The surface this binder covers is made mostly of strands. Greasy and aromatic side chains (methionine, tryptophan, valine, isoleucine, leucine) run through its middle, and charged ones (lysine, arginine, aspartate, glutamate) sit among them and in the nearby loops. A good partner has to fill the first kind and answer the second. The target is the RCK C-terminal domain-containing protein from Salinicoccus roseus, and the sequence used here may be one domain of it. Every structure and every outcome below is computed; none has been measured in a laboratory.

Target sequence: MKEQVLPGIGTKYSLTTLDGLNIVIVLHTNGKRELYIVNEDEDVDYNVALTSDEAKDIGLKLIDINHDTIDEAEFERFNIFRKKKVMDWIKVRKGAPVSGLTIGEAEDRSKAEISIVSVNRDEDILPRPDASFGIMEGDVLLVVGEYDAIIEFEERCKSGHG

The binder is a 79-residue miniprotein that meets this surface with two strands, two helices and the loops around them. Each mutant below is compared with the reference, meaning the best design so far, and a swap is kept only if it is predicted to improve on that reference.

Starting binder, the first reference: MSFDEVLRVTIEDSDGKLFTLVVSKYAFELLSKKGKIVFESYNMSISRWIFNTFDSGDEKDIEKVKQILVAVYDKYKNQ

Backbone model:
Amino acid sequence: MKEQVLPGIGTKYSLTTLDGLNIVIVLHTNGKRELYIVNEDEDVDYNVALTSDEAKDIGLKLIDINHDTIDEAEFERFNIFRKKKVMDWIKVRKGAPVSGLTIGEAEDRSKAEISIVSVNRDEDILPRPDASFGIMEGDVLLVVGEYDAIIEFEERCKSGHG
Amino acid sequence: MSFDEVLRVTIEDSDGKLFTLVVSKYAFELLSKKGKIVFESYNMSISRWIFNTFDSGDEKDIEKVKQILVAVYDKYKNQ
Repeated sequence: MKEQVLPGIGTKYSLTTLDGLNIVIVLHTNGKRELYIVNEDEDVDYNVALTSDEAKDIGLKLIDINHDTIDEAEFERFNIFRKKKVMDWIKVRKGAPVSGLTIGEAEDRSKAEISIVSVNRDEDILPRPDASFGIMEGDVLLVVGEYDAIIEFEERCKSGHG
Repeated sequence: MSFDEVLRVTIEDSDGKLFTLVVSKYAFELLSKKGKIVFESYNMSISRWIFNTFDSGDEKDIEKVKQILVAVYDKYKNQ
């Protein structure tokens, strides 16, 4: 994508698809995301404002593509993105599989390595919880790891039917 | 994108060696002579939380965040 800084607004990203459409993303300094589809005559055919959660979901679905459709260099760029270090707060939902486990048990059950580096309970942030610390429904866990590991762990923080 | 740094803090790791926290609006980095570790926030919540904690001047909360960052840095510094 081409990148252009828009002073006082944010950053503009653009590319032209194989079909000749221009996709424009404006990432505002306030966190608002706008997506534009621009035709060959430079007219905006469509535009949408996205929340950060909507942008996350769309982006995650877009990068989950078949090997047969991209070259090796593009695939390695997607793999590098998926291998990035991620830190996020993850809420333990009612009936979540991790509820009632210790920190150590929750970490040991992950297929890929993650670390729970803090717990927010009742608006009290507990840094560096001991491995024996018991996880409860309603806790907000600060988790660090590679992207795929965080997504896997987040599913285990959702309802027990997941 | 021009990376507008909004916070830079030097922190001592568990071995007594120094690393630097650099926070921007959308990401933060942990820097040392060995290299850098970049963390992205999907919704900017983590970078904003770190910045707001340091900006608050609340020494108890700042110390909690420093302890968390030391744990994170120690995990990745040898990779």

Binder Ser14 sits in a loop and has no steady contact with the target. Is aspartate in place of Ser14 likely to make the binder stickier toward the target?

Prediction: Yes, likely stickier. The modelled Asp14 forms a salt bridge with target Arg128, and the binder's pose shifts a little. A negative charge facing a positive one is the probable reason. This mutant becomes the reference.

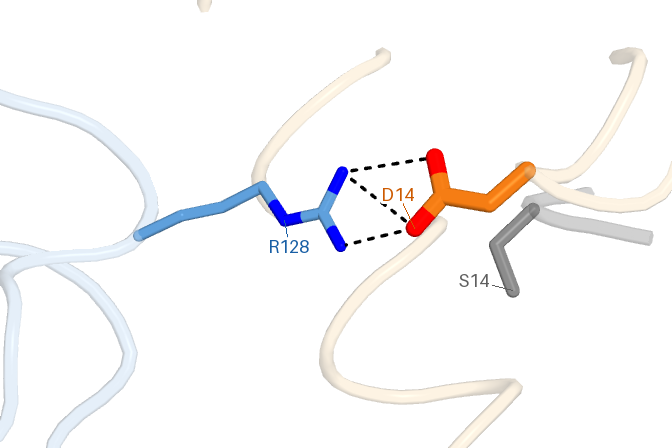
Aspartate in place of Ser14, with the old side chain in gray, the new one in orange and target Arg128 in blue. Each close-up shows one of several predicted models, with close polar atoms joined by dashes; only those that persist from model to model count as bonds in the text.

The same loop position now holds Asp14, paired with target Arg128. Consider glutamine in place of Asp14. Does it raise, lower, or preserve binding to the target?

Prediction: It lowers it. In the model, Gln14 keeps only a faint contact with target Arg128. Glutamine is polar but uncharged, so it can't form the salt bridge, which likely accounts for the loss. The reference keeps Asp14.

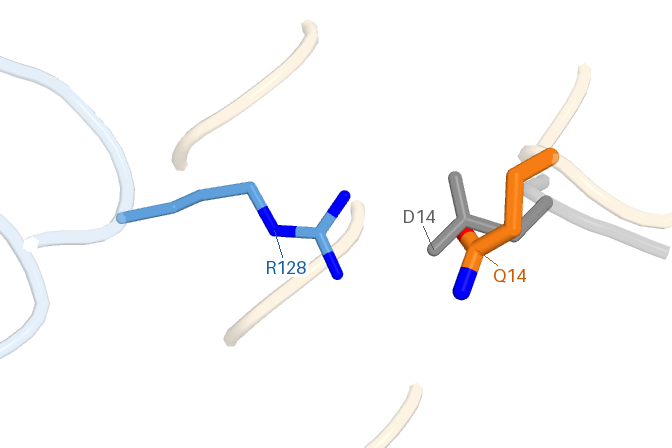
Glutamine in place of Asp14, beside target Arg128.

Binder Trp49, on the first helix, rests against target Trp89, Ile125 and Leu142. Hypothetically, would phenylalanine in place of Trp49 make this binder worse at binding the target, or better?

Prediction: Worse, and by a large margin. Phe49 still reaches target Trp89 and Ile125 but no longer Leu142, and binder Gln67 loses its contact with target Arg128. Phenylalanine is aromatic but smaller, so it probably fills less of this greasy patch. The reference is unchanged.

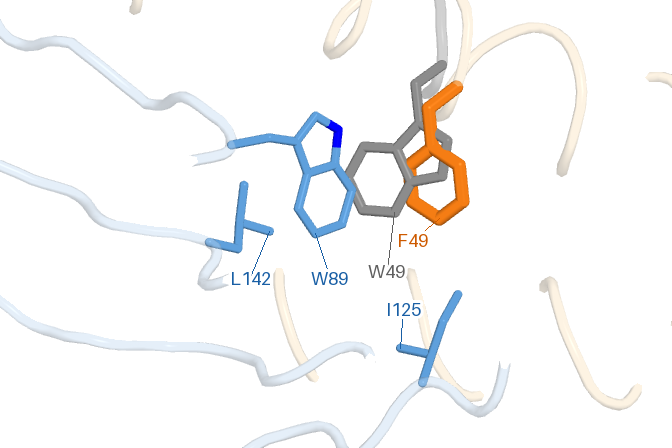
Phenylalanine in place of Trp49, with target Trp89, Ile125 and Leu142.

Binder Val70, on the second helix, makes only a marginal contact with target Arg128. Is glutamine in place of Val70 likely to make the binder stickier toward the target?

Prediction: No, likely less sticky. The modelled Gln70 has no steady contact with the target at all. So slight a contact hardly explains the drop, and the cause stays open. Val70 remains in the reference.

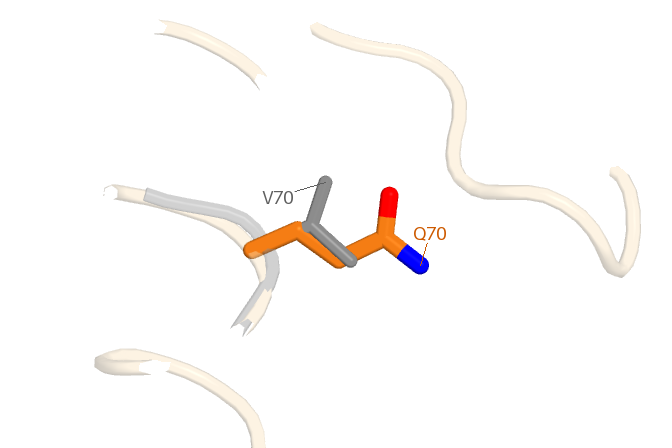
Glutamine in place of Val70, with no target residue close enough to be drawn.

Binder Lys64, on the second helix, forms a salt bridge with target Asp124, hydrogen-bonds to the backbone of target Ile125, and lies against target Ile125 and Pro127. Consider glutamate in place of Lys64. Does this swap raise, lower, or preserve binding?

Prediction: It lowers it, by a large margin. Glu64 keeps only the contact with target Pro127. The pose shifts, and the salt bridge between binder Asp14 and target Arg128 goes too. The swap puts a negative charge where a positive one had faced target Asp124, so repulsion is a likely cause. Lys64 stays.

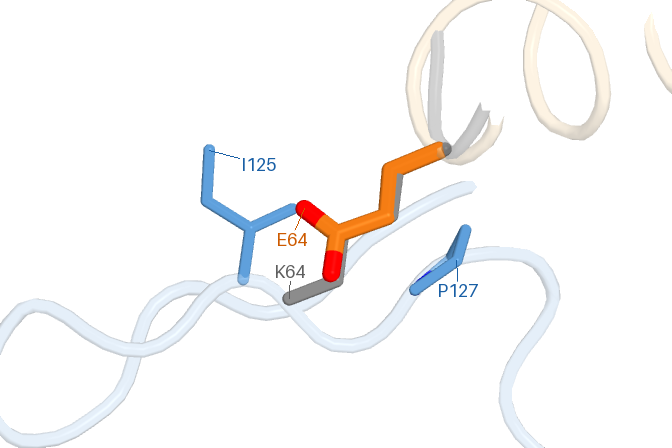
Glutamate in place of Lys64, near target Ile125 and Pro127.

Binder Val72, also on the second helix, sits against target Met87 and Val117. Hypothetically, would leucine in place of Val72 make the binder better or worse at binding the target?

Prediction: Much worse. Leu72 still touches target Met87 but not Val117. The pose shifts, and two contacts elsewhere disappear: binder Asp14 with target Arg128, and binder Ile68 with target Leu142. A new backbone-to-backbone hydrogen bond between binder Glu40 and target Met87 doesn't make up for this. Leucine is just as greasy, so its larger size is the likelier problem. The reference stands.

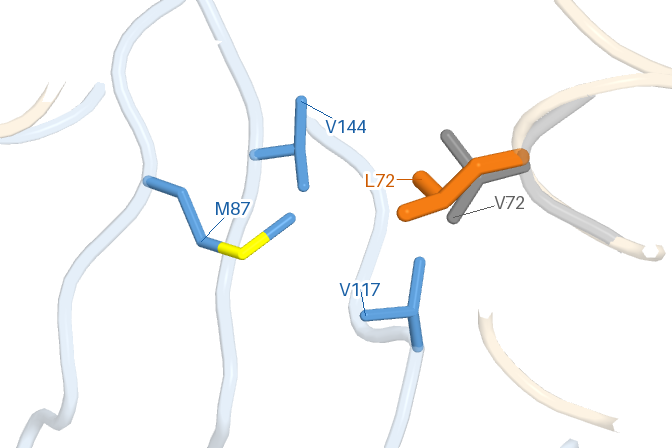
Leucine in place of Val72, with target Met87, Val117 and Val144.

Binder Ile46, on the first helix, nestles against target Met87, Asp88 and Trp89. Is tyrosine in place of Ile46 likely to make the binder stickier?

Prediction: No, likely far less sticky. The model doesn't settle on a trustworthy arrangement for this mutant, so its contacts can't be read. Tyrosine is bulkier than isoleucine and carries a polar hydroxyl, and either could be a poor match here. Ile46 is kept.

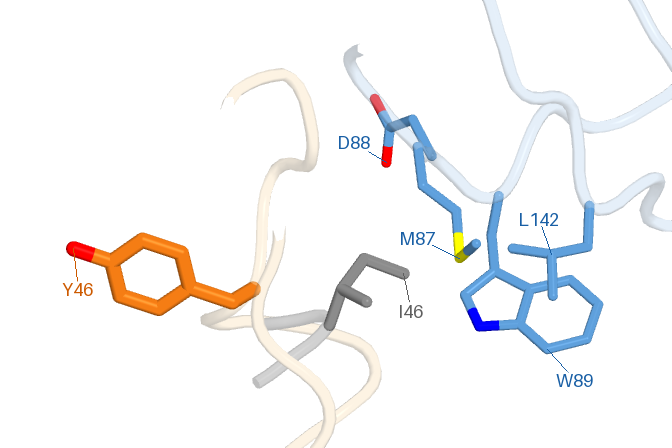
Tyrosine in place of Ile46, laid onto the earlier design's pose, with target Met87, Asp88, Trp89 and Leu142.

Binder Gln67, on the second helix, touches target Pro127 and Arg128 and hydrogen-bonds to Arg128. Consider glutamate in place of Gln67. Does it raise, lower, or preserve binding to the target?

Prediction: It lowers it. Glu67 still touches target Pro127 and Arg128, but the hydrogen bond is no longer seen, the pose shifts, and binder Asp14 loses its salt bridge with that same Arg128. An acid beside an arginine would normally seem welcome, so charge alone doesn't explain the result. Gln67 remains.

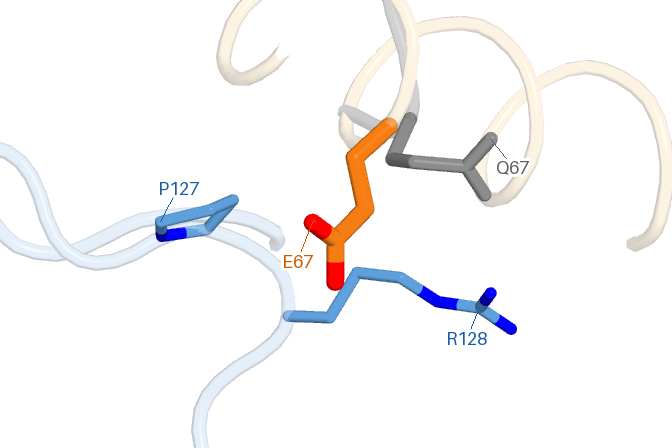
Glutamate in place of Gln67, with target Pro127 and Arg128.

Binder Asp4 sits in a loop with no steady contact with the target. Hypothetically, would asparagine in place of Asp4 make this binder better or worse at binding the target?

Prediction: Neither better nor worse. Asn4 has no steady contact either. The swap removes a negative charge, but apparently too far from the target to matter much. With no gain to keep, the reference retains Asp4.

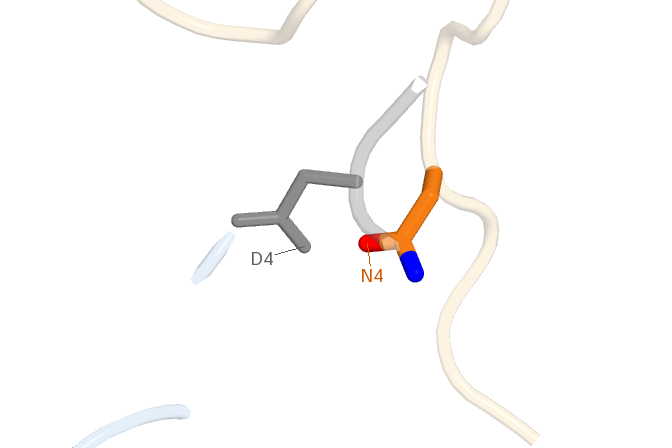
Asparagine in place of Asp4, with no target residue close enough to be drawn.

Back to binder Lys64, with its salt bridge to target Asp124, its hydrogen bond to the backbone of target Ile125, and its contacts with target Ile125 and Pro127. Is isoleucine in place of Lys64 likely to make the binder stickier toward the target?

Prediction: No, likely less sticky. Ile64 touches only target Ile125. The pose shifts, and the salt bridge between binder Asp14 and target Arg128 is lost again. Isoleucine is greasy and uncharged, so it can't answer target Asp124. The predicted loss is smaller than with glutamate, which fits the idea that an opposing charge is worse here than none. Lys64 stays.

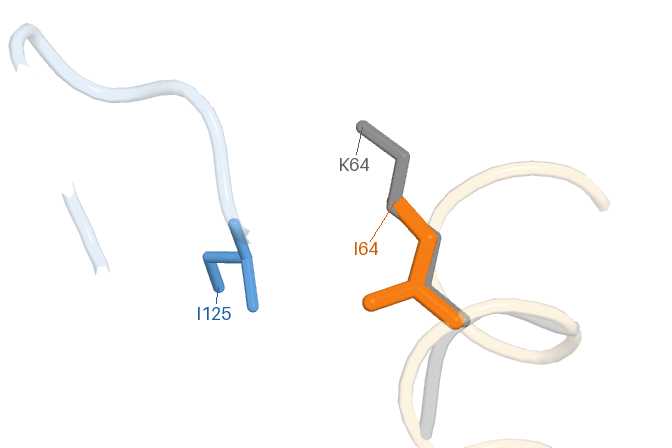
Isoleucine in place of Lys64, beside target Ile125.

Binder Gln67 also comes up a second time, still touching target Pro127 and Arg128 and hydrogen-bonding to the latter. Consider phenylalanine in place of Gln67. Is binding raised, lowered, or preserved?

Prediction: Lowered. Phe67 lies against the same two target residues, and its backbone hydrogen-bonds to target Arg128. Binder Glu40 also gains a backbone-to-backbone hydrogen bond with target Met87. What phenylalanine can't offer is a polar side chain for Arg128, which may be why it falls short. Gln67 is kept.

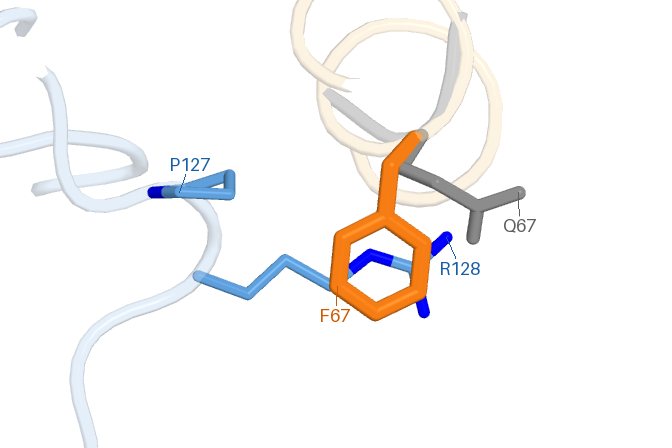
Phenylalanine in place of Gln67, with target Pro127 and Arg128.

Binder Ala71, on the second helix, rests against target Arg128. Hypothetically, would aspartate in place of Ala71 leave the binder worse at binding the target, or better?

Prediction: Worse. Asp71 does form a salt bridge with target Arg128, but the pose shifts and binder Asp14 loses its own. New contacts from binder Phe39 and Glu40 to target Met87 don't rescue the mutant. One reading is that the second acid replaces an existing charge pair rather than adding to it. Ala71 stays.

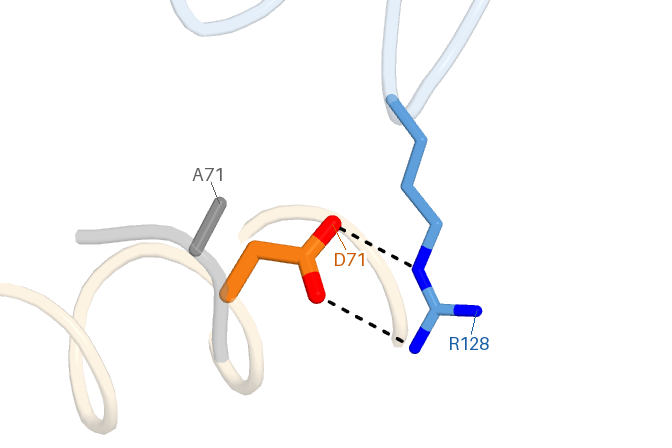
Aspartate in place of Ala71, beside target Arg128.

Binder Phe51, on the first helix, has no steady contact with the target. Is tyrosine in place of Phe51 likely to make the binder stickier toward the target?

Prediction: Yes, likely stickier. Tyr51 doesn't touch the target either, yet the pose shifts. Binder Phe39 now reaches target Met87, binder Asn43 hydrogen-bonds to the backbone of Met87, and binder Ala71 meets target Val117, while binder Tyr42 lets go of target Tyr147. Any benefit must be indirect, and the contacts don't show how the added hydroxyl brings it about. This mutant becomes the reference, carrying both Asp14 and Tyr51.

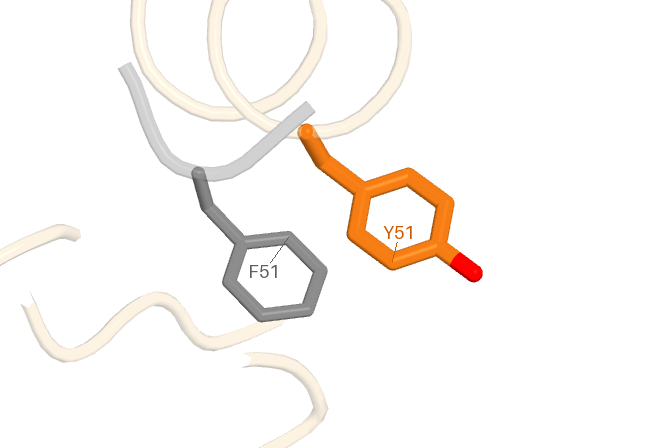
Tyrosine in place of Phe51, with no target residue close enough to be drawn.

Binder Asp61, on the second helix, has no steady contact with the target. Consider glutamate in place of Asp61. Does it raise, lower, or preserve binding?

Prediction: It lowers it. Glu61 makes no steady contact, but the pose shifts. Binder Asn43 loses its hydrogen bonds to target Met87 and Asp88, and binder Ala71 loses target Val117. In exchange, binder Phe39, Glu40 and Tyr42 pick up target Val144, Lys85 and Tyr147. The charge is the same and the side chain only slightly longer, so the reason for the shift is unclear. Asp61 stays.

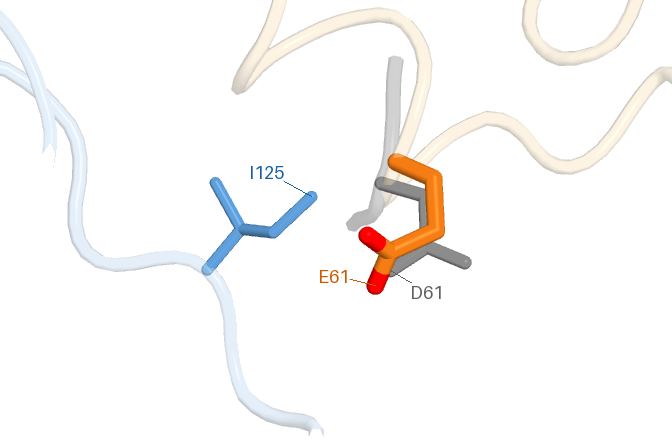
Glutamate in place of Asp61, with target Ile125.

Binder Ile68, on the second helix, sits among target Val117, Ser118, Pro127 and Leu142. Hypothetically, would methionine in place of Ile68 make this binder better or worse at binding the target?

Prediction: Worse. Met68 keeps target Val117 and Leu142 but loses Ser118 and Pro127. The pose shifts, and binder Lys75 loses its packing against target Glu113. Both side chains are greasy, so the difference probably lies in shape: methionine is longer, unbranched and more flexible. Ile68 stays.

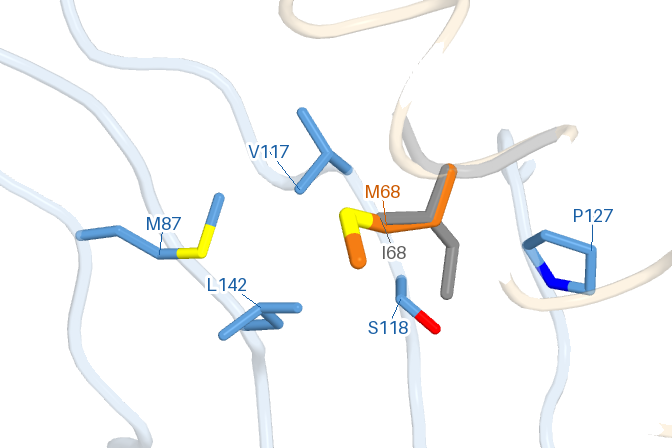
Methionine in place of Ile68, with target Met87, Val117, Ser118, Pro127 and Leu142.

Binder Ser41, on a strand, makes only a slight contact with target Met87. Is asparagine in place of Ser41 likely to make the binder stickier?

Prediction: No, likely far less sticky. Asn41 has no steady contact. The pose shifts, binder Glu40 gains contacts with target Lys84 and Lys85, and binder Lys75 loses its packing against target Glu113. Asparagine is bulkier than serine, which may disturb the strand, but the contacts don't explain so large a drop. Ser41 remains.

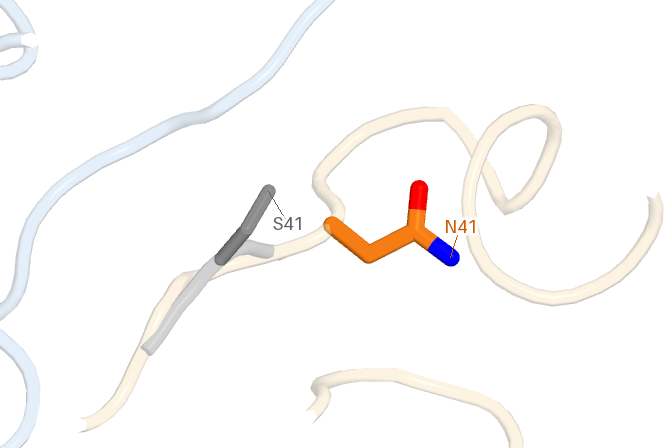
Asparagine in place of Ser41, with no target residue close enough to be drawn.

Binder Trp49 returns in the newer reference, where it lies against target Trp89 and Ile125. Consider phenylalanine in place of Trp49 in this setting. Does it raise, lower, or preserve binding to the target?

Prediction: It lowers it, again by a large margin. Phe49 touches the same two target residues, but the pose shifts. Binder Asp14 loses target Arg128, and binder Phe39 and Asn43 lose target Met87, while binder Glu40 gains contacts with target Lys84, Lys85 and Met87. As before, the smaller ring is the likely weakness. Trp49 stays.

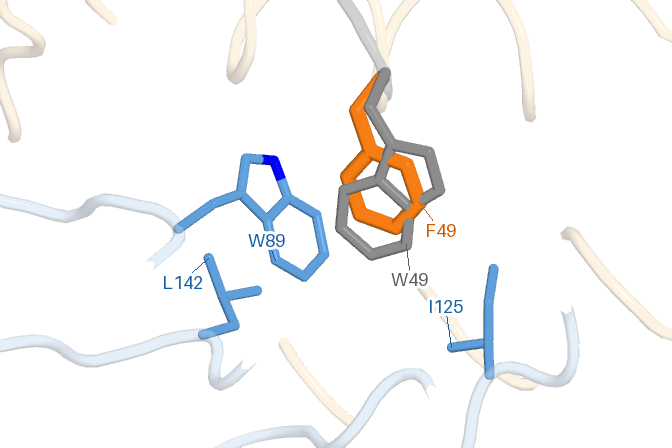
Phenylalanine in place of Trp49 in the newer reference, with target Trp89, Ile125 and Leu142.

Binder Arg48, next door on the first helix, has no steady contact with the target. Hypothetically, would glutamate in place of Arg48 make the binder worse at binding the target, or better?

Prediction: Much worse. Glu48 makes no steady contact either, but the pose shifts. Binder Phe39 and Asn43 lose target Met87, and binder Ala71 loses target Val117, while binder Phe39, Glu40 and Tyr42 gain target Val144, Lys85 and Val86. The swap reverses a charge, which may matter indirectly, though the contacts don't show how. Arg48 stays.

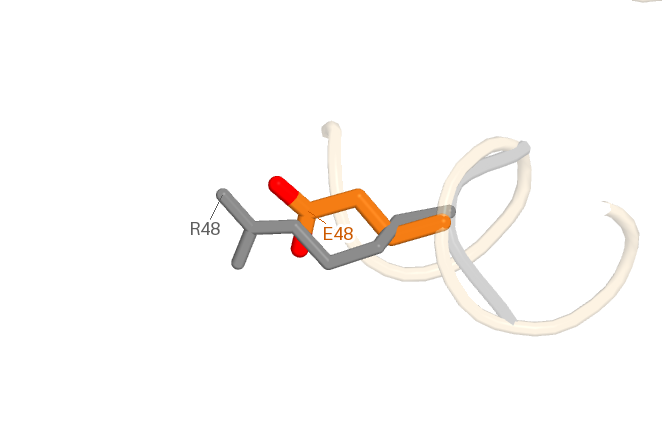
Glutamate in place of Arg48, with no target residue close enough to be drawn.

The best design overall is therefore the starting binder with two swaps, aspartate in place of Ser14 and tyrosine in place of Phe51. It is predicted to bind far better than the start, and its modelled interface is confident.

Final binder: MSFDEVLRVTIEDDDGKLFTLVVSKYAFELLSKKGKIVFESYNMSISRWIYNTFDSGDEKDIEKVKQILVAVYDKYKNQ

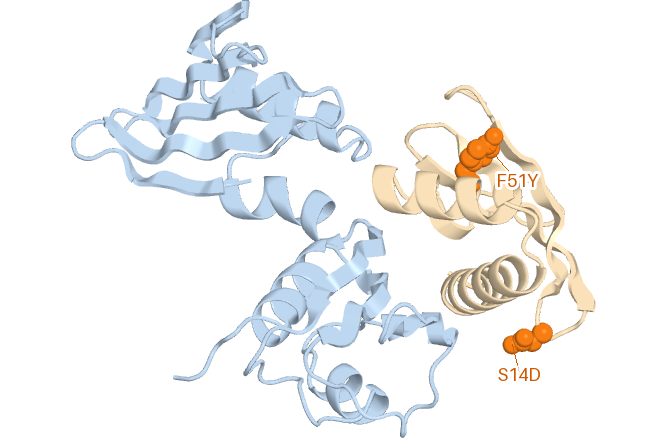
The whole final complex, with the target in pale blue, the binder in pale orange, and the side chains that differ from the start, at positions 14 and 51, as orange spheres.

What does this target want from a binder? The predictions favor a greasy center. Binder Trp49 should stay a full-sized tryptophan against target Trp89 and Ile125, since phenylalanine falls far short in both references. Binder Ile46, Ile68 and Val72 appear to need their compact, branched side chains near target Met87, Trp89, Val117 and Leu142; the tyrosine, methionine and leucine tried there all lose ground.

Around that center, charge needs matching. Binder Lys64 suits target Asp124, and both a greasy and an acidic replacement are predicted to weaken binding, the acid more so. An acid at binder position 14 suits target Arg128, where neither serine nor glutamine does as well. More acid near that arginine isn't better, though: glutamate at 67 and aspartate at 71 both cost the Asp14 salt bridge and rank lower. Position 67 favors glutamine, polar and uncharged, and position 71 favors small alanine. Binder Lys75, beside target Glu113, looks well matched too, but no swap tests it.

Finally, residues that don't touch the target deserve care. Tyrosine at 51 is predicted to help, while glutamate at 48 or 61 is predicted to hurt, and asparagine at 4 changes little. Binder Ser41 and Val70, with only marginal contacts, are also best left alone. The contacts don't fully explain these effects, so they're better treated as observations about this design than as general rules.